The target is an oxidoreductase from Pirellulaceae, possibly just one domain of it. Its site is made mostly of loops, where many acidic side chains lie among hydrophobic patches and a few arginines.

Target sequence: MNSLQLRSATRERNRCSYWDYYVDDRRLADVLDVGDFIPPIGWLGSVTELHFLSMLLRAADGDLSGNRAPLFVCAECADYGCGVLSCNIDRTYEGIVWRDFGMQTDYDDELIVDDRYRDRIYTFDPTEYYRTFSGHYDLAKSGG

The starting binder, an antibody Fv: VH: QVQLQQSDAELVKPGASVKISCKASGYTYRFFVTHWVKQKPEQGLEWIGYIWIEFEHTKYNEKFKGKATLTADKSSSTAYMQLNSLTSEDSAVYFCKMEPGLYWGQGTTLTVSS VL: DIVMTQSQKFMSTSLGNRVSVTCKASQNVGYKLAWFQQKPGQSPKTLIYSGGKLASGVPDRFTGSGSGTDFTLTINNVQSEDLAEYFCQQDGKIPFTFGGGTKLEIK

The predicted pose of the binder on its target:
């Protein structure tokens, strides 16, 4: 089982505060090398953030081709046209699985699978997973 | 502080090819997209395509497939556009534009003359 | 291809006035629309992007409004440096397409 945490972070360019994924105590953005892209958590308006969190919780279908969920978005606009790192999120007997990472846009069905994204699989304890994202869902719902 | 520097104006004969460059400096985004735009005198702007430099991933306006080829050198943050089989219809000013940030290059004038 | 129509090719106004430049898309583009300013002999400059957001360094007398198919760039308190051509562009569906432009003259 991989561990998952959200940790507060600040984007230096505009001092935007957001929540960042840490998997096995490592910053996932560094492990995957997602450039300047950030998680869509803690910096968007309530309606938008709740939608992103719903996809991470599997409470809503993924927005992207192949029913894929966005993990990291453009830090300037969060528009998928600027690019998005996405993955498949599956509920299995082994846990909640993040796999098939890739870069894409909403202009077509193409998925860019670079060596940095290829063959990465993370399996999370479902109780911990839902507690983590439901906590942030509740925070976004009451704030904003 | 961010600047897009395009290569110098070109005067070429019909049937030739040219390669126009667009170098980004002062830029801190790694996953930027460089768009290419054509403008003929007294005419509007036409989008040619883009390259996502980090991934060398391209999209083209169908009108420019076969005419334009987009490449990049990510180590120098430079995008390139090659235009093939030039005719007088290719005489224009060509701009690059960066996304995000929405910065424009200064333009490269191409003159195709017999 | 989505056709972007700027029905006014030329507009004339006086310093201090308000002017509105319109742009119509042939299909719904949501708020994926940008406005550019181009002065004679210069490259375009981004004024407005993504549903009316003001680009960095652009005076707040420029505003963008509208969504879907009908969009407006409003210039309040027109200044002499606003002598330019103004273009809209949709960036919702490839190929990204521009309006034909509107030339603003200041008397």
């Amino acid at each position: 089982m991989n561990s998952l945490q959200l940790r507060s972070a600040t984007r230096e360019r505009n001092r935007c505060s957001y929540w960042d994924y840490y998997v096995d105590d490592r910053r996932l953005a560094d492990v995957l090398d997602v450039g300047d892209f950030i998680p869509p958590i803690g910096w968007l308006g309530s309606v938008t953030e709740l939608h992103f969190l719903s996809m991470l919780l599997r409470a809503a279908d993924g927005d992207l081709s192949g029913n894929r969920a966005p993990l990291f978005v453009c830090a300037e606009c969060a528009d998928y046209g600027c690019g998005v790192l996405s993955c498949n999120i599956d509920r299995t007997y082994e846990g909640i699985v993040w796999r098939d990472f890739g870069m894409q846009t909403d202009y077509d069905d193409e998925l860019i699978v670079d060596d940095r994204y290829r063959d990465r699989i993370y399996t999370f304890d479902p109780t911990e997973y839902y507690r983590t994202f439901s906590g942030h869902y509740d925070l976004a719902k009451s704030g904003g | 502080q961010v600047q897009l520097q395009q290569s110098d104006a070109e005067l070429v004969k019909p049937g030739a090819s040219v390669k126009i460059s667009c170098k980004a400096s002062g830029y801190t985004y790694r996953f930027f997209v460089t768009h290419w735009v054509k403008q003929k005198p007294e005419q509007g702007l036409e989008w040619i395509g883009y390259i996502w430099i980090e991934f060398e991933h391209t999209k083209y306006n169908e009108k420019f497939k076969g005419k334009a080829t987009l490449t990049a050198d990510k180590s120098s943050s430079t995008a390139y556009m090659q235009l093939n089989s030039l005719t007088s219809e290719d005489s224009a000013v060509y701009f690059c534009k960066m996304e995000p940030g929405l910065y424009w290059g200064q333009g490269t004038t191409l003159t195709v003359s017999s | 291809d989505i056709v972007m129509t700027q029905s006014q090719k030329f507009m004339s106004t006086s310093l201090g006035n308000r002017v509105s430049v319109t742009c119509k898309a042939s299909q719904n583009v949501g708020y994926k629309l940008a406005w550019f300013q181009q002065k004679p002999g210069q490259s375009p400059k981004t004024l407005i992007y993504s549903g009316g957001k003001l680009a960095s360094g652009v005076p707040d007398r420029f505003t963008g409004s509208g969504s879907g198919t009908d969009f407006t760039l409003t210039i309040n308190n027109v200044q002499s440096e606003d002598l330019a051509e103004y273009f809209c562009q949709q960036d919702g569906k490839i190929p990204f397409t521009f309006g034909g432009g509107t030339k603003l003259e200041i008397k």

Numbering runs sequentially along each chain. Binder residues are marked heavy or light, and unmarked residues are the target's. All structures here are modeled, so every effect on binding is a prediction rather than a measurement. The starting design is the first running best.

## Candidate 1

The heavy replacements are Y to S at position 29, Y to H at 50 and E to S at 54, with light I to M at 94. Heavy Y29 hydrogen-bonds to R11, R13 and E76, heavy E54 pairs with R116, and the other two rest on Y107. Does this improve binding?

Prediction: No, a large regression. Heavy H50 and light M94 still meet Y107, but the short serines give up the hydrogen bonds and salt bridge, the likely cost.

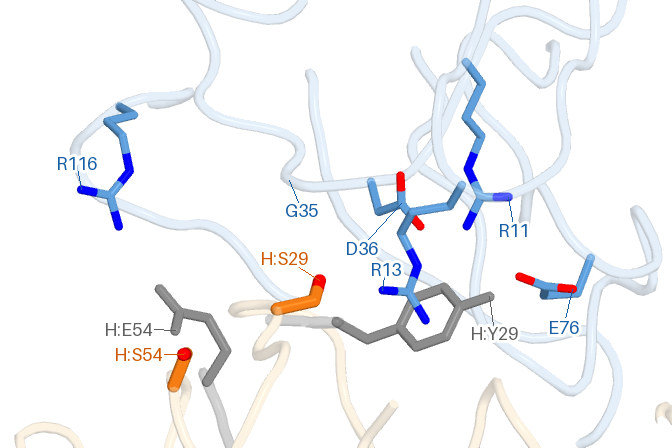
Heavy Y29S and E54S near R11, R13, E76 and R116, with old side chains gray, new ones orange and target residues blue. These views use one predicted model apiece and draw its polar contacts as dashes; a bond that most other predictions lack is treated as absent in the text.

## Candidate 2

Heavy E to D at position 54 shortens R116's partner, and heavy G to F at 101 changes a residue with no steady contact. True or false: this makes a weaker binder.

Prediction: True, much weaker. Heavy D54 keeps the salt bridge but no longer packs against R116. Heavy F101 settles on R13, possibly displacing heavy Y29, which loses its hydrogen bonds to R13 and E76.

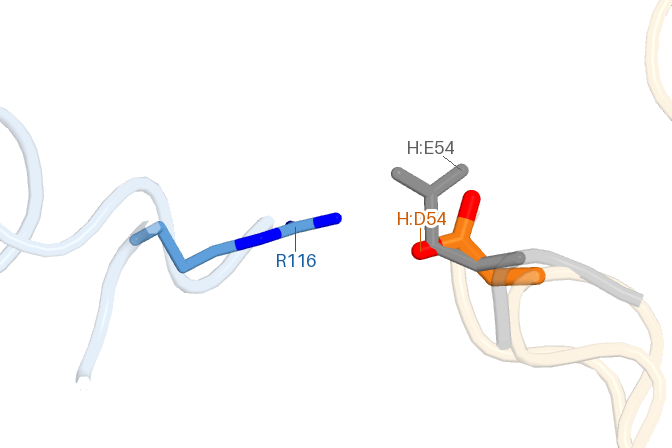
Heavy E54D beside R116.

## Candidate 3

The heavy chain takes T to D at position 28, W to I at 52 and K to H at 59. Heavy T28 grazes R13 and D36, heavy W52 lies against F37, G83, M103 and I112, and heavy K59 pairs with D108 and E110. Would this bind less well than the running best?

Prediction: Yes, far less well. No reliable pose emerges. Isoleucine probably cannot cover tryptophan's broad patch, and mostly neutral histidine is a poor partner for two acids.

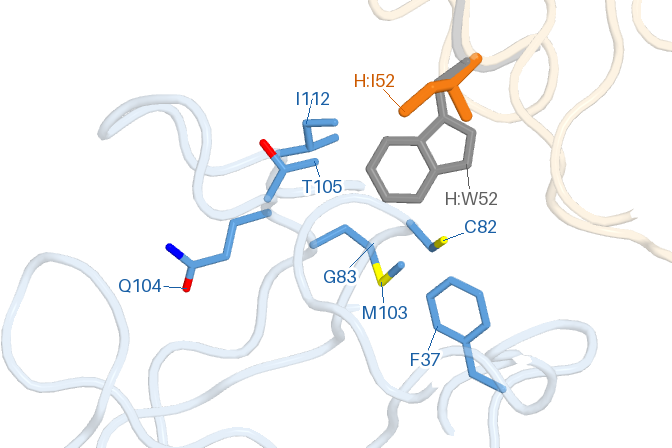
Heavy W52I, overlaid on the earlier pose, near F37, M103 and I112.

## Candidate 4

The heavy replacements are T to D at position 28, Y to F at 29, F to N at 31 and P to S at 100. Heavy T28 brushes D36, heavy Y29 bonds to R11, R13 and E76, heavy F31 contacts V34, G35, F37 and M103, and heavy P100 meets C74 and E76. Is binding improved?

Prediction: No, a regression. Heavy N31 bonds to V34's backbone and touches F37, but heavy D28 and F29 hold nothing steadily and heavy S100 only skims the surface. The lost tyrosine hydroxyl and reduced packing may both contribute.

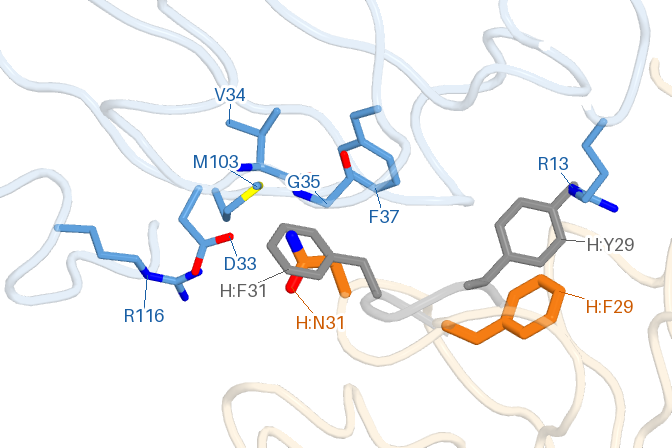
Heavy F31N and Y29F near R13, V34 and F37.

## Candidate 5

Heavy F to L at position 31 and K to H at 59 accompany light G to L at 92. The old residues respectively pack around F37, pair with D108 and E110, and graze Y107. True or false: binding weakens.

Prediction: True, and greatly. The model cannot place the binder with confidence. Losing lysine's charge is again a suspect, though either leucine could contribute.

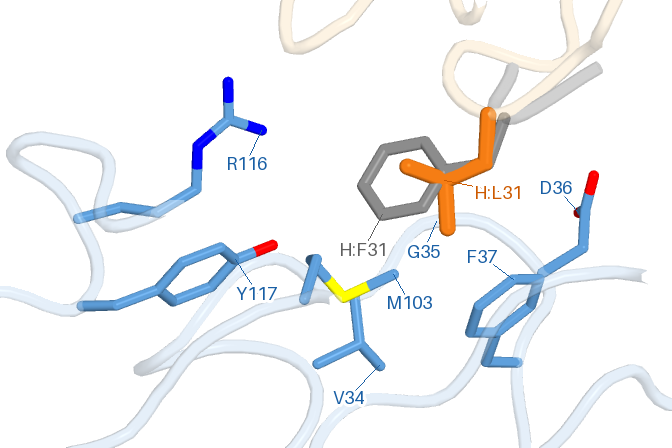
Heavy F31L, overlaid on the earlier pose, near V34, F37 and M103.

## Candidate 6

Heavy F to Y at position 55 alters a ring lying against M103, I112, D114 and Y117. Light I to L at 94 alters a contact with Y107. Would this bind less well than the running best?

Prediction: No, it would bind better. Heavy Y55 keeps most of the packing and hydrogen-bonds to Y117, while light L94 reaches D108 as well as Y107. Adding a polar bond while retaining the ring plausibly helps, though neither replacement is tested alone. Both carry forward.

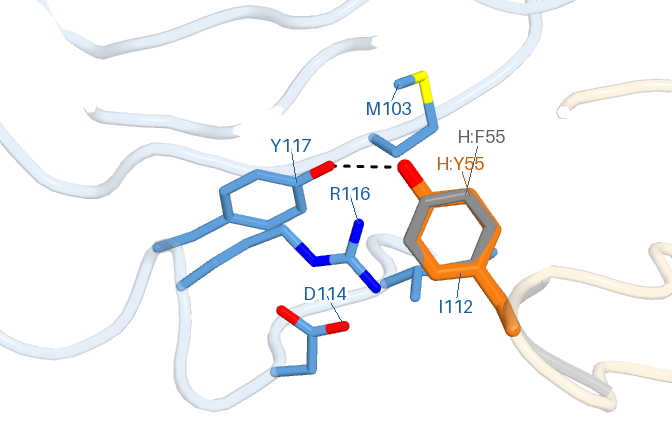
Heavy F55Y among M103, I112, D114 and Y117.

## Candidate 7

Heavy Y to A at position 50 and W to L at 52 join light K to P at 93. Heavy Y50 now bonds to and packs against Y107, heavy W52 covers G83, M103 and I112, and light K93 brushes Y107. Does this represent an improvement?

Prediction: No, a large regression, with no dependable pose. Removing two aromatic rings probably leaves too little surface in contact, and proline may also distort the light loop.

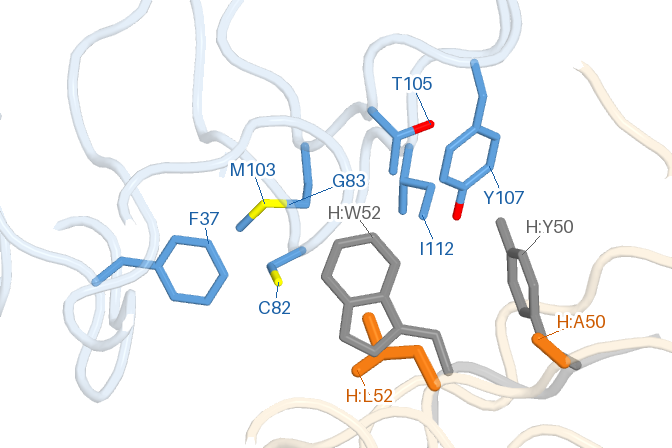
Heavy W52L and Y50A, overlaid on the earlier pose, near M103, Y107 and I112.

## Candidate 8

Heavy E to D at position 54 comes with light K to R at 32, S to I at 50 and L to P at 94. Heavy E54 pairs with R116, and light K32 with D79 and D106. Light S50 hydrogen-bonds to D79, and light L94 touches Y107 and D108. True or false: this weakens binding.

Prediction: True, by a wide margin. The salt bridges survive, but light I50 offers C77 and D79 only packing, and heavy Y50 loses Y107. Putting a greasy group against an acid may hurt, although the contacts single out no cause.

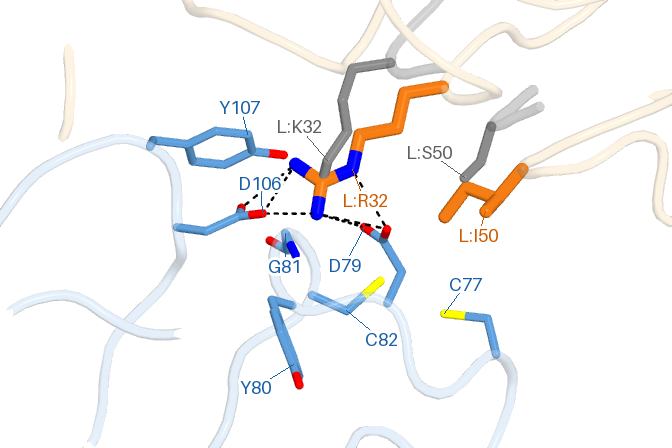
Light K32R and S50I near C77, D79 and D106.

## Candidate 9

Heavy F to Q at position 31 replaces a ring against V34, G35 and F37. Light K to Y at 32 replaces the partner of D79 and D106. Would this bind less well than the running best?

Prediction: Yes, much less well. The binder adopts a different pose, with light Y32 against G45, S46, L139 and A140 and bonded to E49. Its lost charge may have helped anchor the original placement.

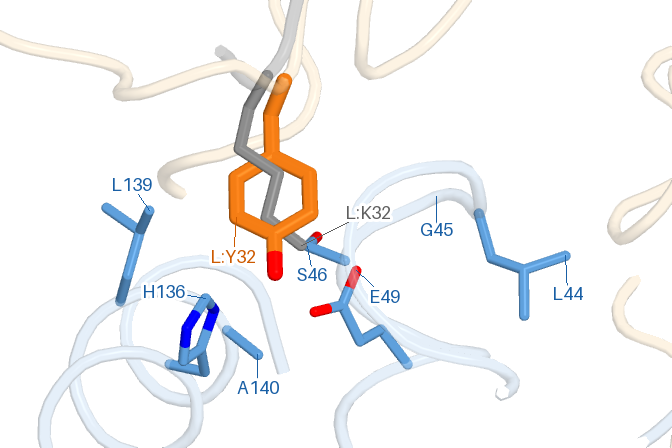
Light K32Y near S46, E49 and L139, with the old binder overlaid on the new pose.

## Candidate 10

Heavy T to W at position 28 and Y to W at 55 accompany light L to I at 94. Heavy T28 grazes R13, heavy Y55 packs by M103 and bonds to Y117, and light L94 meets Y107 and D108. Is this an improvement in binding?

Prediction: No, a steep regression, without a trustworthy pose. The starting design accommodates light I94, so the bulky tryptophans are likelier causes.

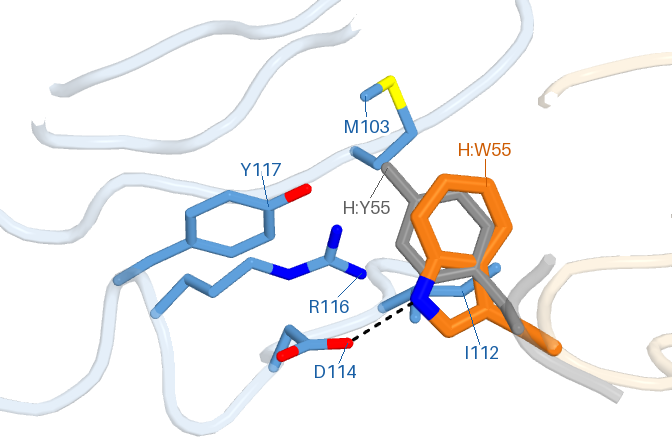
Heavy Y55W near M103, I112 and Y117.

## Candidate 11

The light chain takes K to H at position 32 and F to V at 96. Light K32 bridges D79 and D106, and light F96 rests on Y107. True or false: the binder becomes weaker.

Prediction: True, far weaker. No convincing pose is found. Histidine probably lacks the reach and steady charge these acids favor, though the smaller valine may share the blame.

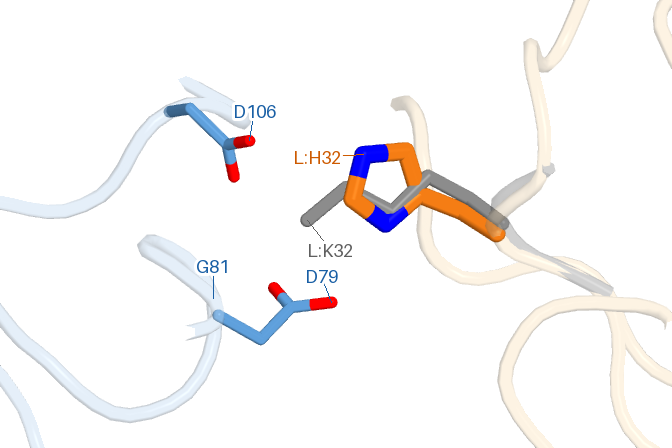
Light K32H, overlaid on the earlier pose, near D79 and D106.

## Candidate 12

The heavy replacements are R to Y at position 30, Y to F at 50, H to V at 57 and K to R at 59. In order, the old residues pair with D33, bond to Y107, pack against E110 and I112, and bridge D108 and E110. Would this bind less well than the running best?

Prediction: Yes, less well. Heavy R59 preserves both salt bridges, but heavy Y30 has no steady partner, heavy F50 cannot hydrogen-bond, and heavy V57 keeps only I112. These losses may add up.

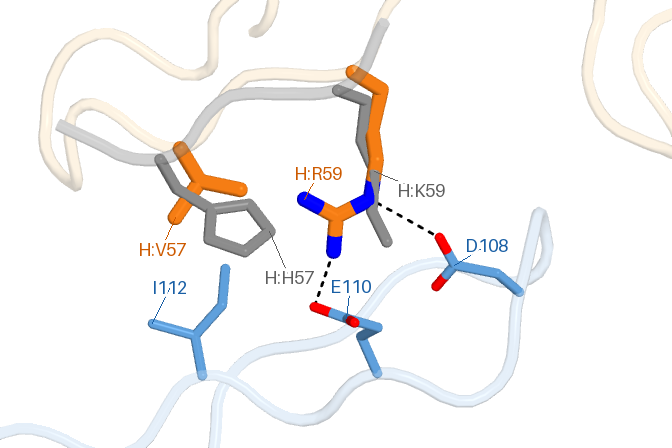
Heavy K59R and H57V beside D108, E110 and I112.

## Candidate 13

The heavy chain takes F to Y at position 32, V to P at 33 and L to M at 102. None of the old residues touches the target steadily. Does this improve binding?

Prediction: Yes, an improvement. Heavy Y32 hydrogen-bonds to D36 and packs against F37, C74 and C82, heavy P33 meets C82, and heavy M102 has no steady contact. Engaging this hydrophobic patch seems to outweigh losing heavy R30's salt bridge to D33. All three carry forward.

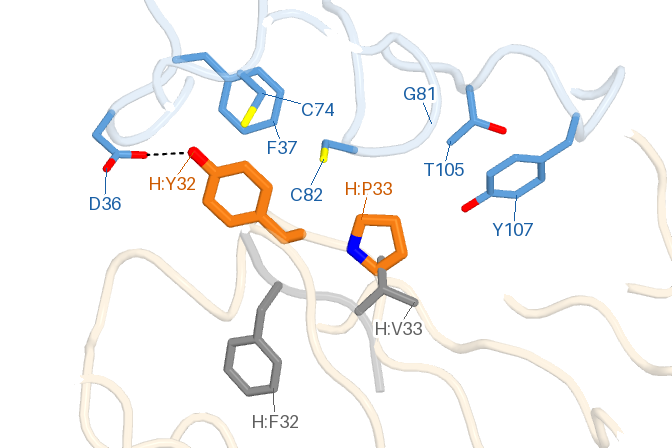
Heavy F32Y and V33P near D36, F37, C74 and C82.

## Candidate 14

Heavy F to V at position 31 changes a ring now against D33, V34 and G35. Heavy Y to I at 32 changes the residue spanning D36, F37, C74 and C82. True or false: this makes a weaker binder.

Prediction: False; binding barely shifts. Both new side chains pack against F37, and heavy Y27 picks up R13 and a hydrogen bond to D36, perhaps compensating. The running best stays.

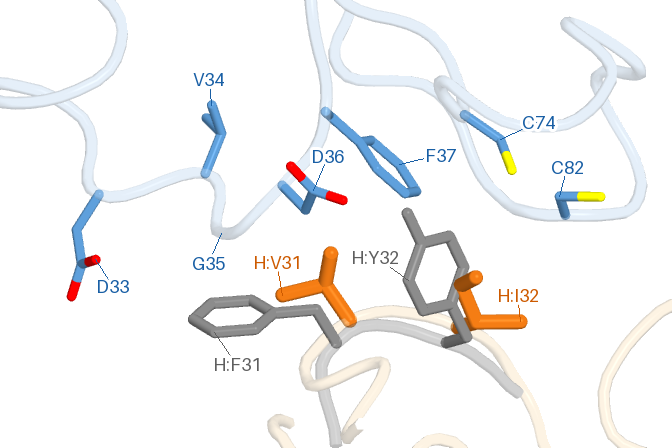
Heavy Y32I and F31V near D36, F37 and C82.

## Candidate 15

Heavy F to S at position 31, E to G at 99 and G to F at 101 join light F to L at 96. Heavy F31 lies along D33 to G35, heavy E99 touches C82, heavy G101 has no steady partner, and light F96 meets Y107. Would this bind less well than the running best?

Prediction: No, it would bind better. Heavy S31 bonds to D36's backbone and touches F37. Heavy F101 covers C77, D79 and C82, unlike in candidate 2, perhaps because heavy G99 makes room. That packing may outweigh light L96's fading contact with Y107. All four carry forward.

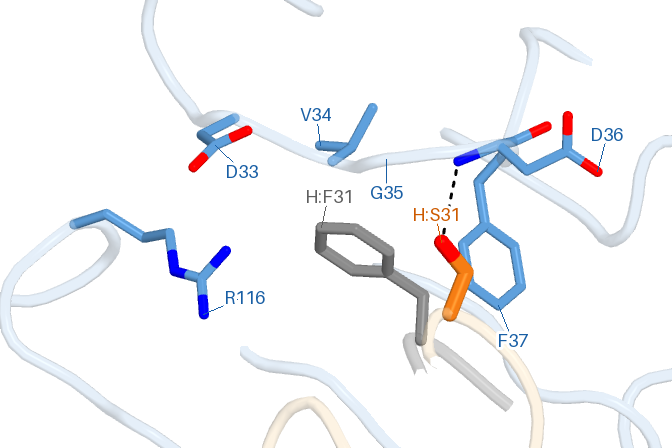
Heavy F31S near V34, D36 and F37.

## Candidate 16

The heavy replacements are W to E at position 52, K to E at 59 and P to D at 100, with light Y to W at 49. In order, the old residues cover the M103 patch, pair with D108 and E110, touch G81 and C82, and rest on C77. Is binding improved?

Prediction: No, a large regression, and the pose is uncertain. Three added acids probably repel this acidic surface, while also removing a broad ring and two salt bridges.

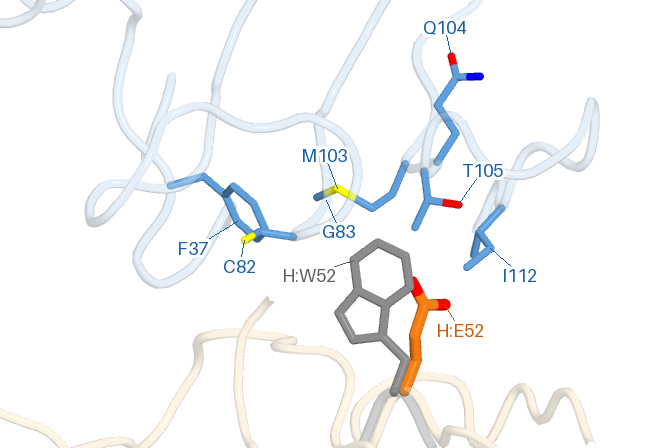
Heavy W52E, overlaid on the earlier pose, near G83, M103 and I112.

## Candidate 17

The heavy chain takes Y to L at position 32, Y to S at 50, Y to Q at 55 and F to L at 101. Heavy Y32 bonds to D36 and A75's backbone, heavy Y50 grazes T105 and Y107, heavy Y55 bonds to Y117, and heavy F101 spans C77, D79 and C82. True or false: binding weakens.

Prediction: True, sharply. Heavy L32 retains only C74 and C82, heavy Q55 only I112, and heavy L101 only C77. Heavy S50 holds nothing steadily, and heavy W52 loses much of its patch. Shedding four rings together probably loosens the whole fit.

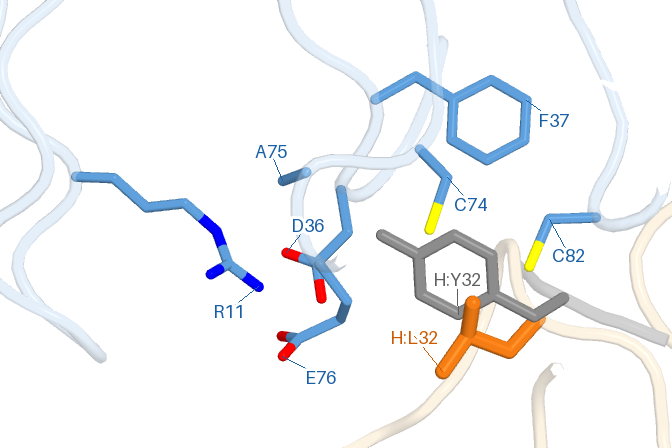
Heavy Y32L near D36, A75, C74 and C82.

## The overall best

Candidate 15 is the overall best, predicted to bind far better than the start, with a confidently modeled interface. It carries the replacements from candidates 6, 13 and 15.

Final sequence: VH: QVQLQQSDAELVKPGASVKISCKASGYTYRSYPTHWVKQKPEQGLEWIGYIWIEYEHTKYNEKFKGKATLTADKSSSTAYMQLNSLTSEDSAVYFCKMGPFMYWGQGTTLTVSS VL: DIVMTQSQKFMSTSLGNRVSVTCKASQNVGYKLAWFQQKPGQSPKTLIYSGGKLASGVPDRFTGSGSGTDFTLTINNVQSEDLAEYFCQQDGKLPLTFGGGTKLEIK

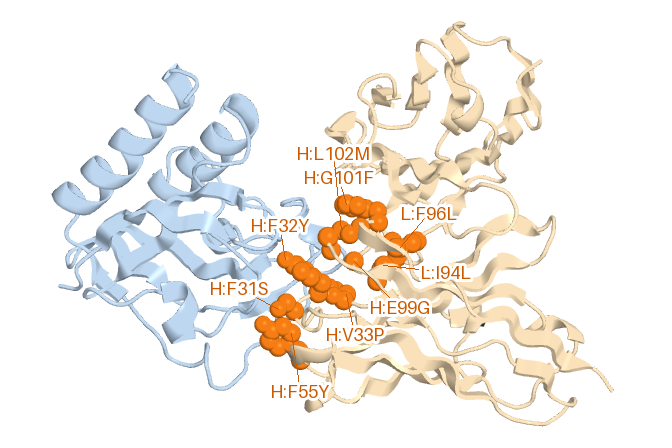
The final complex, with the target pale blue, the binder pale orange and side chains differing from the start as orange spheres.

## What does this target want?

The predictions favor aromatic rings on its hydrophobic patches: heavy W52 and Y55 around M103 and I112, and heavy Y32 and F101 around C82. Hydroxyls add bonds at the edges, from heavy Y55 to Y117, heavy Y27 and Y32 to D36, heavy Y103 to E76, and light S50 to D79. Heavy positions 31 and 32 allow some smaller side chains, depending on their neighbors.

They also favor matched charges: heavy K59 at D108 and E110, light K32 at D79 and D106, and heavy E54 at R116.

They disfavor neutralizing or reversing either lysine, shrinking heavy W52 or E54, adding several acids, and stripping several rings at once. Because the replacements come in groups, these preferences are inferences from combinations.